# Redesigning a minibinder for holo-[acyl-carrier-protein] synthase

The target is holo-[acyl-carrier-protein] synthase from candidate-phyla bacteria.

Target sequence: MVRIGVDIVDIPRIRKAYEKYRDRFLKRVYSDAEIDYAFSRIDPFPSLAVRFAAKEAILKASGLRLPYHRIEILGRPPQVFINGRKGEGFSISLSHSSHDAVAVVIWVDTGN

Starting binder: DKASLSVEIPDNPTPEEAYTKIKTLFKKVMKKSGKGAVELLEKMEDAFMAALDKFKEKNPDEKMTKEEISEMFQEVSKYSPEALEKLKQ

Co-folded model of the target and the binder:
Amino acid sequence: MVRIGVDIVDIPRIRKAYEKYRDRFLKRVYSDAEIDYAFSRIDPFPSLAVRFAAKEAILKASGLRLPYHRIEILGRPPQVFINGRKGEGFSISLSHSSHDAVAVVIWVDTGN
Amino acid sequence: DKASLSVEIPDNPTPEEAYTKIKTLFKKVMKKSGKGAVELLEKMEDAFMAALDKFKEKNPDEKMTKEEISEMFQEVSKYSPEALEKLKQ
């Protein structure tokens, strides 16, 4: 089975969530590695927003039910990790502008 | 409050079958999206269509394996709009 998921996130929405909840928001949604990467950038919010969109698209495409912080988007090119293991069958494409973040996710269920 | 959609692609589709599903999905998402997001989606859609056209030129009427679909998607990820803009500079 092959599924494609798409999700779009307004970058200001992520900024507002961070401004209101700070570390509580970050640790609920992201891993420490994702937080470290985002805040190494001049503007962390595009990185945070595309990863939020990616996690939404992953859950939608796969039907998995997991807390967001257990899904990690790491590496170049970005790769999916779930509960610390490589997310087999997932591939993602991330893009952003100044205002919008888009994630496209493909999930290939090899099932065997 | 997000435009989150998904679609299933038949196992081992022809490029035309994959093209139709991807195009339909992107069209539905764009209808729910503002101008800025539509521009991003159009660039991403163009990358997918170019990758499918490339496969079709080499292998007309051949069905794509799951591995080929995954590889195509990974290749598209390498040419994100952000990465392409940096290369043009």

Every structure here is computed, as is every verdict on whether binding rises, falls or holds; nothing is measured.

1. In the starting binder, our first reference, strand residue V7 pairs with the target's I4. Helix residue F26 rests on target V104, and L40 on target S95, H96, D100 and V102. V7M, F26A and L40Q: keep or toss? Toss; predicted binding worsens. M7 preserves the pairing, but A26 loses hold of the target, and Q40 hydrogen-bonds to S95 while leaving D100 and V102. Less hydrophobic cover for the target's valines is a plausible cause.

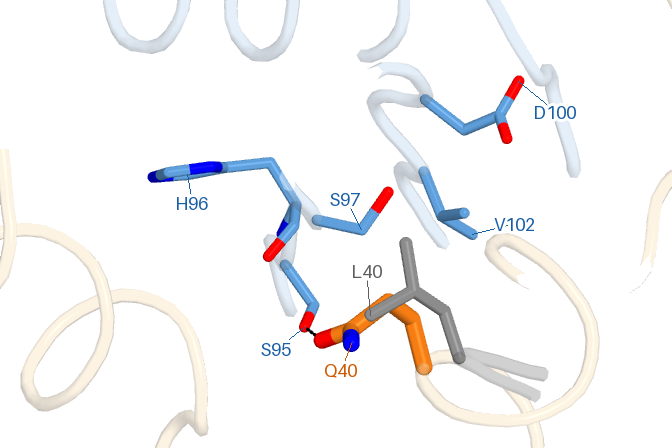
L40Q near target S95, H96, D100 and V102, with the old side chain gray, the new one orange and target residues blue. Dashes in these pictures mark polar contacts in a single prediction; only those that persist from model to model count as bonds in the text.

2. Binder loop residue D11 hydrogen-bonds to the backbone of target M1. On the helices, A37 sits against target I8 and D100, and F73 against V104 and I106. Would D11R, A37F and F73Y leave binding unaffected? No, predicted binding drops sharply. The variant has no reliably modelled placement, so its contacts cannot explain why.

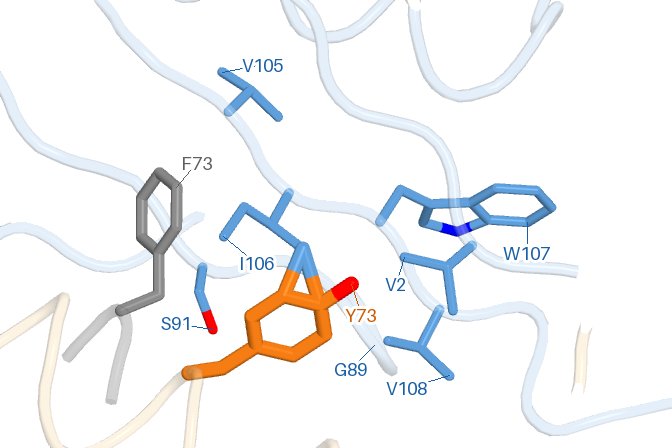
F73Y with target S91, V105, I106 and V108.

3. The binder's K2 grazes target I8, D11 bonds to target M1, and I22 in the first helix leans on target I4. Do K2V, D11I and I22V make it bind better? No, it is predicted to bind worse. V2 has no lasting contact, I11 touches M1 without the hydrogen bond, and V22 hardly reaches I4. The lost bond and the looser fit could both contribute.

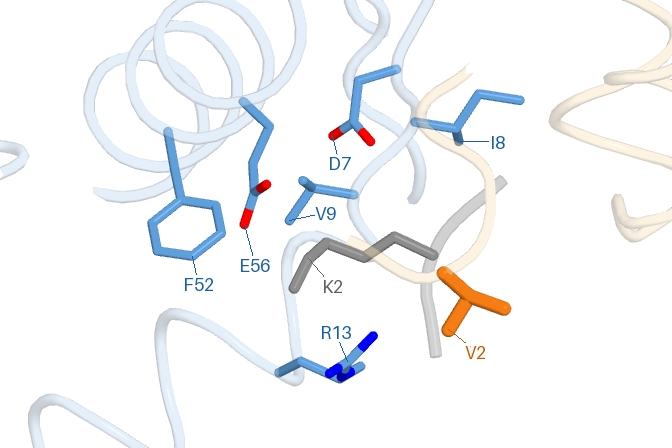
K2V near target D7, I8 and R13.

4. Binder D1 forms a salt bridge with target R13, strand residue I9 lies against target V2 and I4, and L84 in the last helix has no steady partner. Do D1S, I9V and L84D weaken or strengthen binding? They strengthen it in the prediction, and this variant becomes the reference. S1 hydrogen-bonds to target D7, V9 keeps the isoleucine's contacts, and D84 skims target H96. Elsewhere, binder A3 pairs with target I8, and binder E82 gains a salt bridge to target R51. These additions may explain the gain, though no single change can claim it.

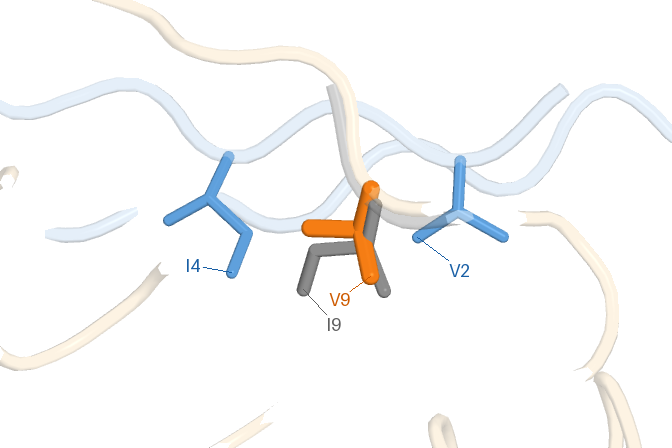
I9V beside target V2 and I4.

5. On the binder, E8 lies against target M1 and R3, loop residue S80 brushes L94, and L87 in the last helix meets R41. Do E8S, S80T and L87I hurt or help? Neither; predicted binding is about level, and the reference stays. S8 hydrogen-bonds to target R3, T80 does so to S93, and I87 still meets R41. These positions appear to have some latitude.

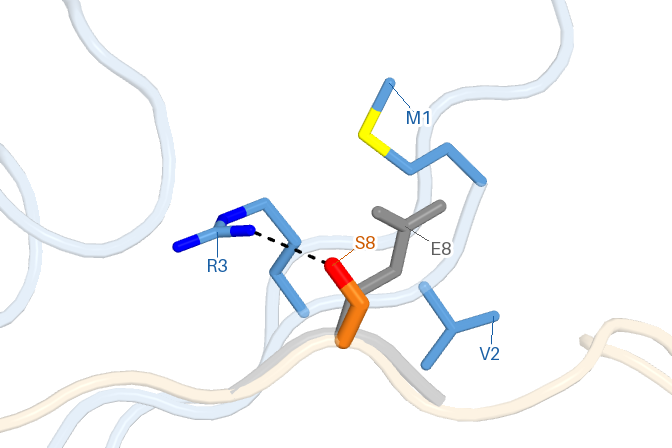
E8S beside target M1, V2 and R3.

6. Binder strand residue S6 hydrogen-bonds to target R3 and touches K60. From the helices, V29 covers target V6 and I8, and F48 covers V104. Are S6L, V29I and F48Q worth keeping? Either way, predicted binding is much the same, so the reference stands. L6 gives up the bond but rests against target R3, K60 and A61. I29 retains only I8, and Q48 only grazes V104 and I106. Gains along the strand may offset the looser helix contacts.

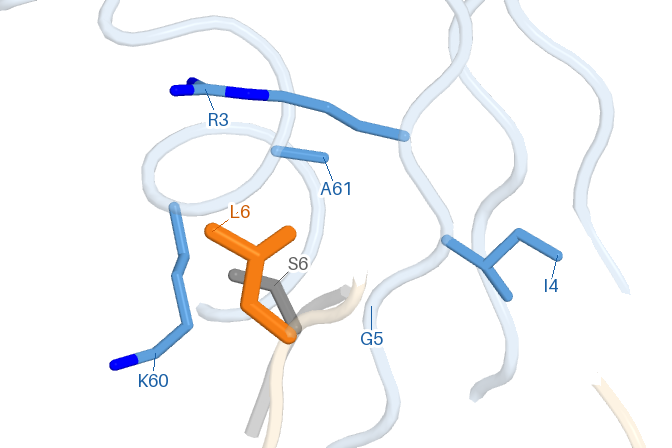
S6L among target R3, K60 and A61.

7. Binder K2 now pairs with target I8 and forms a salt bridge with D100. V7 pairs with target I4, and S80 lightly touches L94. Is it true that K2H, V7Y and S80G leave binding unaffected? No, it is predicted to fall. Y7 and G80 keep the old contacts, but H2 loses its pairing and salt bridge, and neighbouring A3 also unpairs from I8. The start of the binder's strand seems to fray.

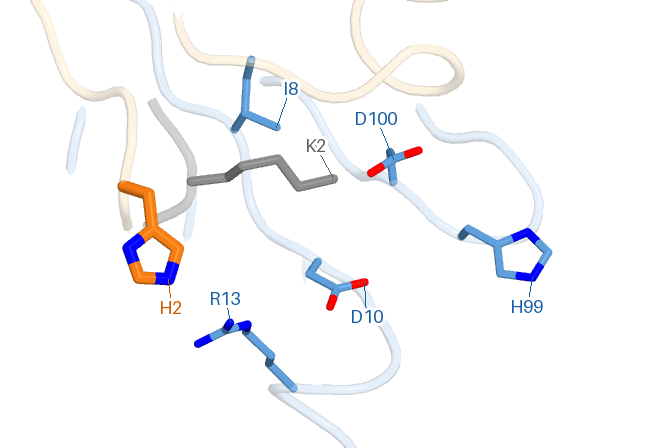
K2H near target I8, D10 and D100.

8. Binder E8 contacts target M1 and R3, F26 contacts V104, and F73 in the third helix spans S91, I92, V104, V105 and I106. Do E8H, F26L and F73L improve binding? No, modelled binding is worse. H8 keeps only M1, L26 shifts to target V6, and L73 picks up S93 but leaves V104 and V105. Both aromatic rings come off V104, and leucines probably cover this stretch of sheet less fully.

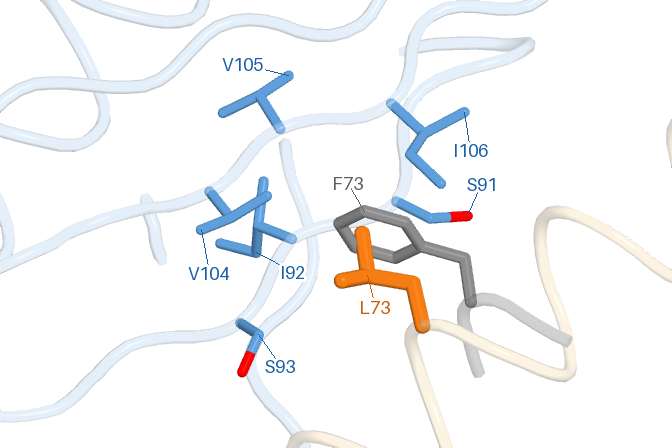
F73L over target S91, I92, S93, V104 and I106.

9. Binder K2 engages target I8 and D100, and E8 lies along M1 and R3. A37 also touches I8 and D100, bonding to the latter through its backbone. Do K2Y, E8S and A37L weaken or strengthen binding? The prediction says weaken. Y2 swaps the salt bridge for a hydrogen bond, and S8 bonds to R3. L37 reaches target V102 but loses the backbone bond, while binder L41 leaves I8. Since E8S was tolerated in variant 5, suspicion falls on the other changes, perhaps on crowding at position 37.

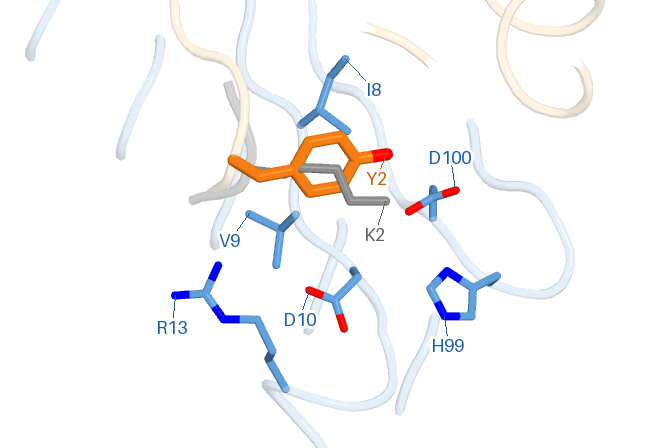
K2Y near target I8, D10 and D100.

10. Binder E8 touches target M1 and R3, D11 bonds to the M1 backbone, and F73 spreads across the sheet. Do E8D, D11F and F73L hurt or help? They hurt predicted binding badly. D8 forms a salt bridge with R3, but F11 touches M1 without a hydrogen bond, and L73 retains just target S91 and I106. Binder K2 also loses its bridge to target D100. The new charge pair apparently cannot repay these losses.

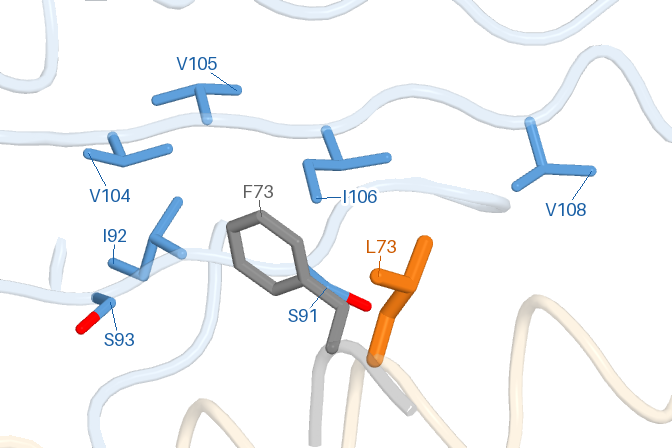
F73L with target S91, I92 and V104 to I106.

11. Binder E8 meets target M1 and R3, L25 in the first helix meets I4 and V6, and L87 meets R41. E8Q, L25V and L87H: keep or toss? Either, as predicted binding hardly moves; the reference remains. Q8 holds on to M1, V25 to I4, and H87 hydrogen-bonds to R41. A smaller hydrophobic residue seems acceptable at 25, perhaps helped by new hydrogen bonds from the binder's strand.

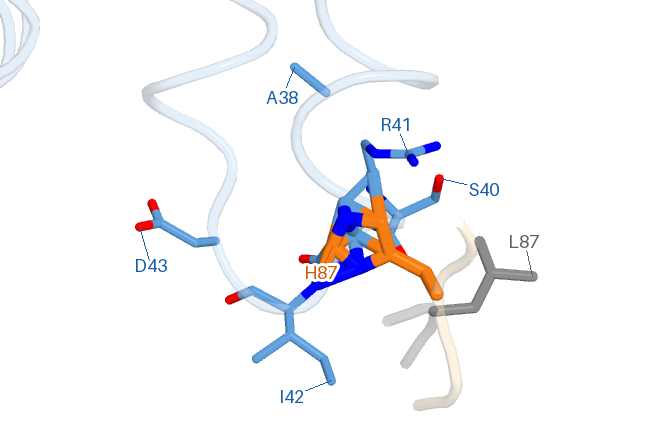
L87H near target S40, R41 and I42.

12. Binder A3 pairs with target I8, L41 in the second helix nestles against I8 and V102, and L87 touches R41. Would binding be unaffected by A3I, L41K and L87I? No, the predicted drop is large. I3 and I87 preserve their contacts, but K41 makes no stable ones, and binder A37 loses I8 and its bond to D100. The likeliest problem is a charged side chain facing a hydrophobic patch.

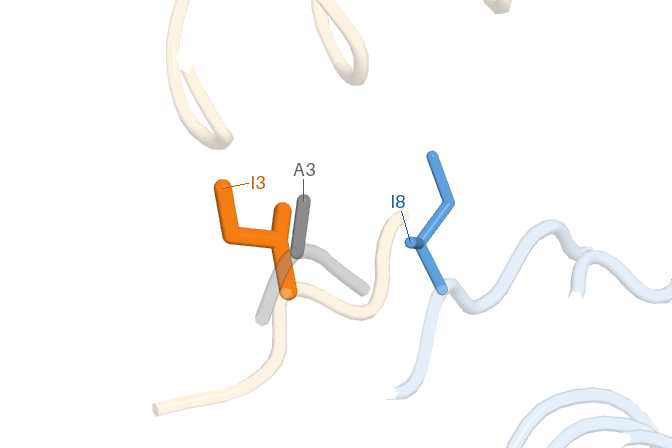
A3I beside target I8.

13. Binder I22 rests on target I4, A37 on I8 and D100, and L41 on I8 and V102. Do I22Y, A37Q and L41R make a better binder? No, predicted binding is far worse. Y22 moves to target V104, Q37 holds only D100, and R41 on the binder finds no steady partner. As with lysine, a charge at 41 coincides with a heavy loss, again suggesting that this patch needs a hydrophobic partner.

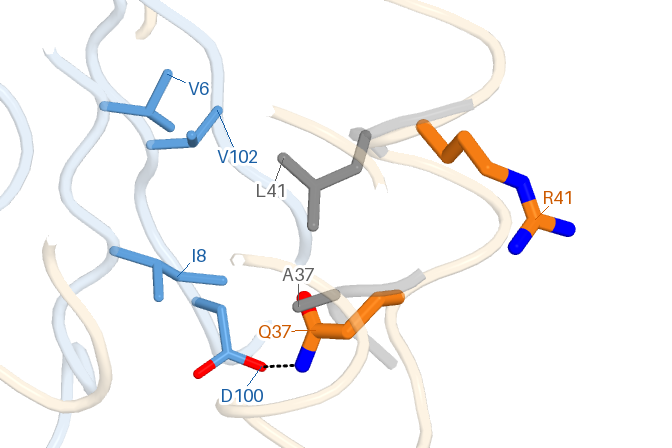
A37Q and L41R near target V6, I8, D100 and V102.

14. Binder L25 covers target I4 and V6, F73 spans the sheet, and D84 just reaches H96. Do L25N, F73I and D84N weaken or strengthen binding? They weaken it greatly in the model. N25 scarcely meets its old partners, I73 keeps only target S91 and I106, and N84 drifts out of contact. Polar asparagine probably suits this oily surface poorly, and isoleucine, like leucine, covers less than the ring.

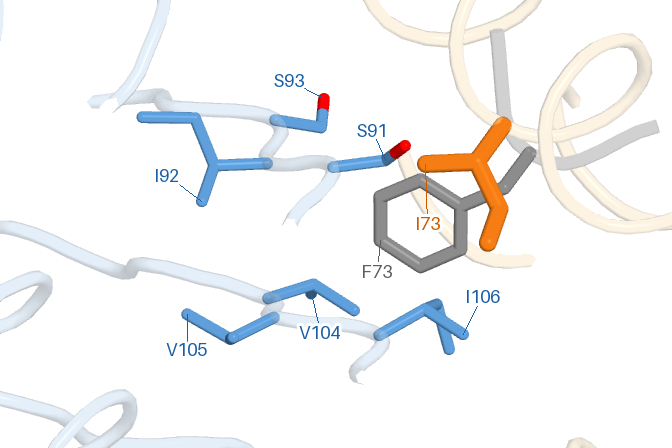
F73I over target S91, I92, V104 and I106.

15. Binder K2 engages target I8 and D100, and V7 pairs with I4. Near the binder's end, K88 hydrogen-bonds to the backbone of target F39 and S40 and touches R41 and I42. Do K2N, V7F and K88F hurt or help? They hurt, by prediction. N2 and F7 stay paired, though the D100 salt bridge goes. F88 keeps R41 and I42 but loses the hydrogen bonds, and binder K86 and L87 shed contacts too. A loosened tail may be responsible.

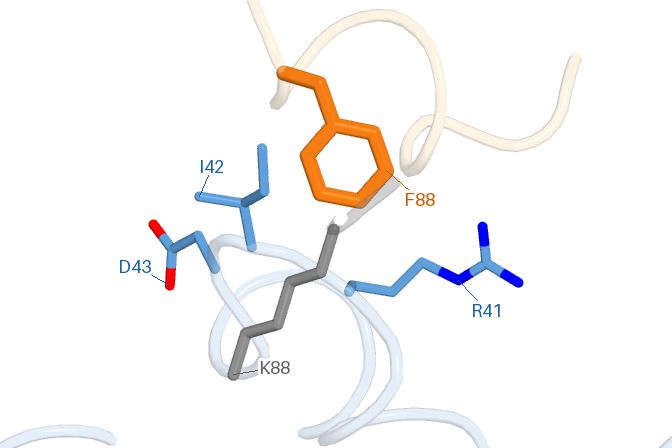
K88F near target R41, I42 and D43, with the old binder laid onto the new pose.

16. Binder K2 engages target I8 and D100, V29 covers V6 and I8, and F48 in the second helix lies on V104. K2N, V29I and F48Y: keep or toss? Keep; predicted binding improves, making this the reference. N2 stays paired and touches target D10, while I29 retains both partners. Y48 keeps V104, adds I106 and hydrogen-bonds to S93. K2N and V29I each appeared earlier without a gain, so the tyrosine is an appealing explanation, but it is never tested alone.

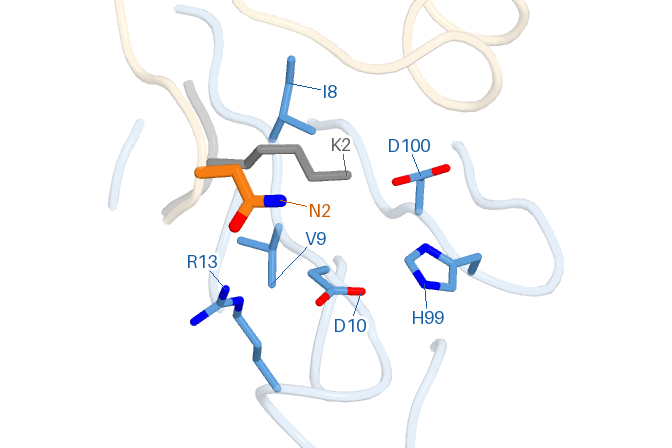
K2N near target I8, D10 and D100.

The best design is variant 16, carrying D1S, K2N, I9V, V29I, F48Y and L84D. Its interface is confidently modelled, and it is predicted to bind far better than the start.

Final binder: SNASLSVEVPDNPTPEEAYTKIKTLFKKIMKKSGKGAVELLEKMEDAYMAALDKFKEKNPDEKMTKEEISEMFQEVSKYSPEADEKLKQ

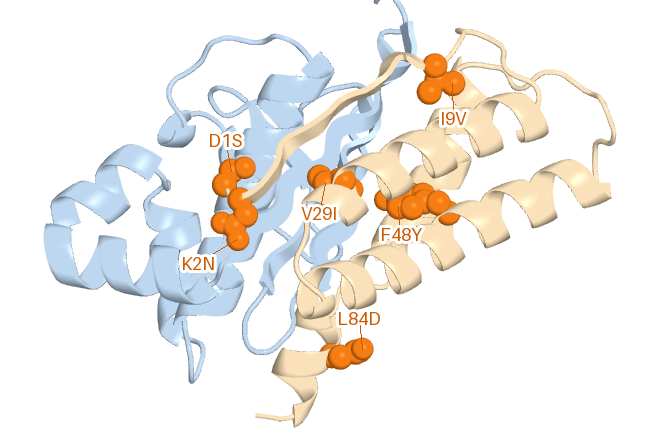
The final complex, with the target pale blue, the binder pale orange and side chains that differ from the start as orange spheres.

What does this target want? The predictions favor a binder strand paired along target V2 to I8, with helices covering the neighbouring hydrophobic sheet. Because changes come in groups, preferences at single positions are inferences.

On the binder, the favored designs have aliphatic residues at 22, 25 and 29 for target I4, V6 and I8, and L40, L41 and M44 around target V102. They keep a small alanine at 37, phenylalanines at 26 and 73, and an aromatic at 48, where tyrosine can also bond to target S93. Polar anchors include S1 to target D7, D11 to the M1 backbone and E82 to R51. Positions 8 and 87 appear more forgiving.

The predictions argue most against a positive charge at 41, asparagine at 25 and replacing F73. Variants that enlarge V7 or A37, or replace D11 or F26, also consistently fare worse in the models.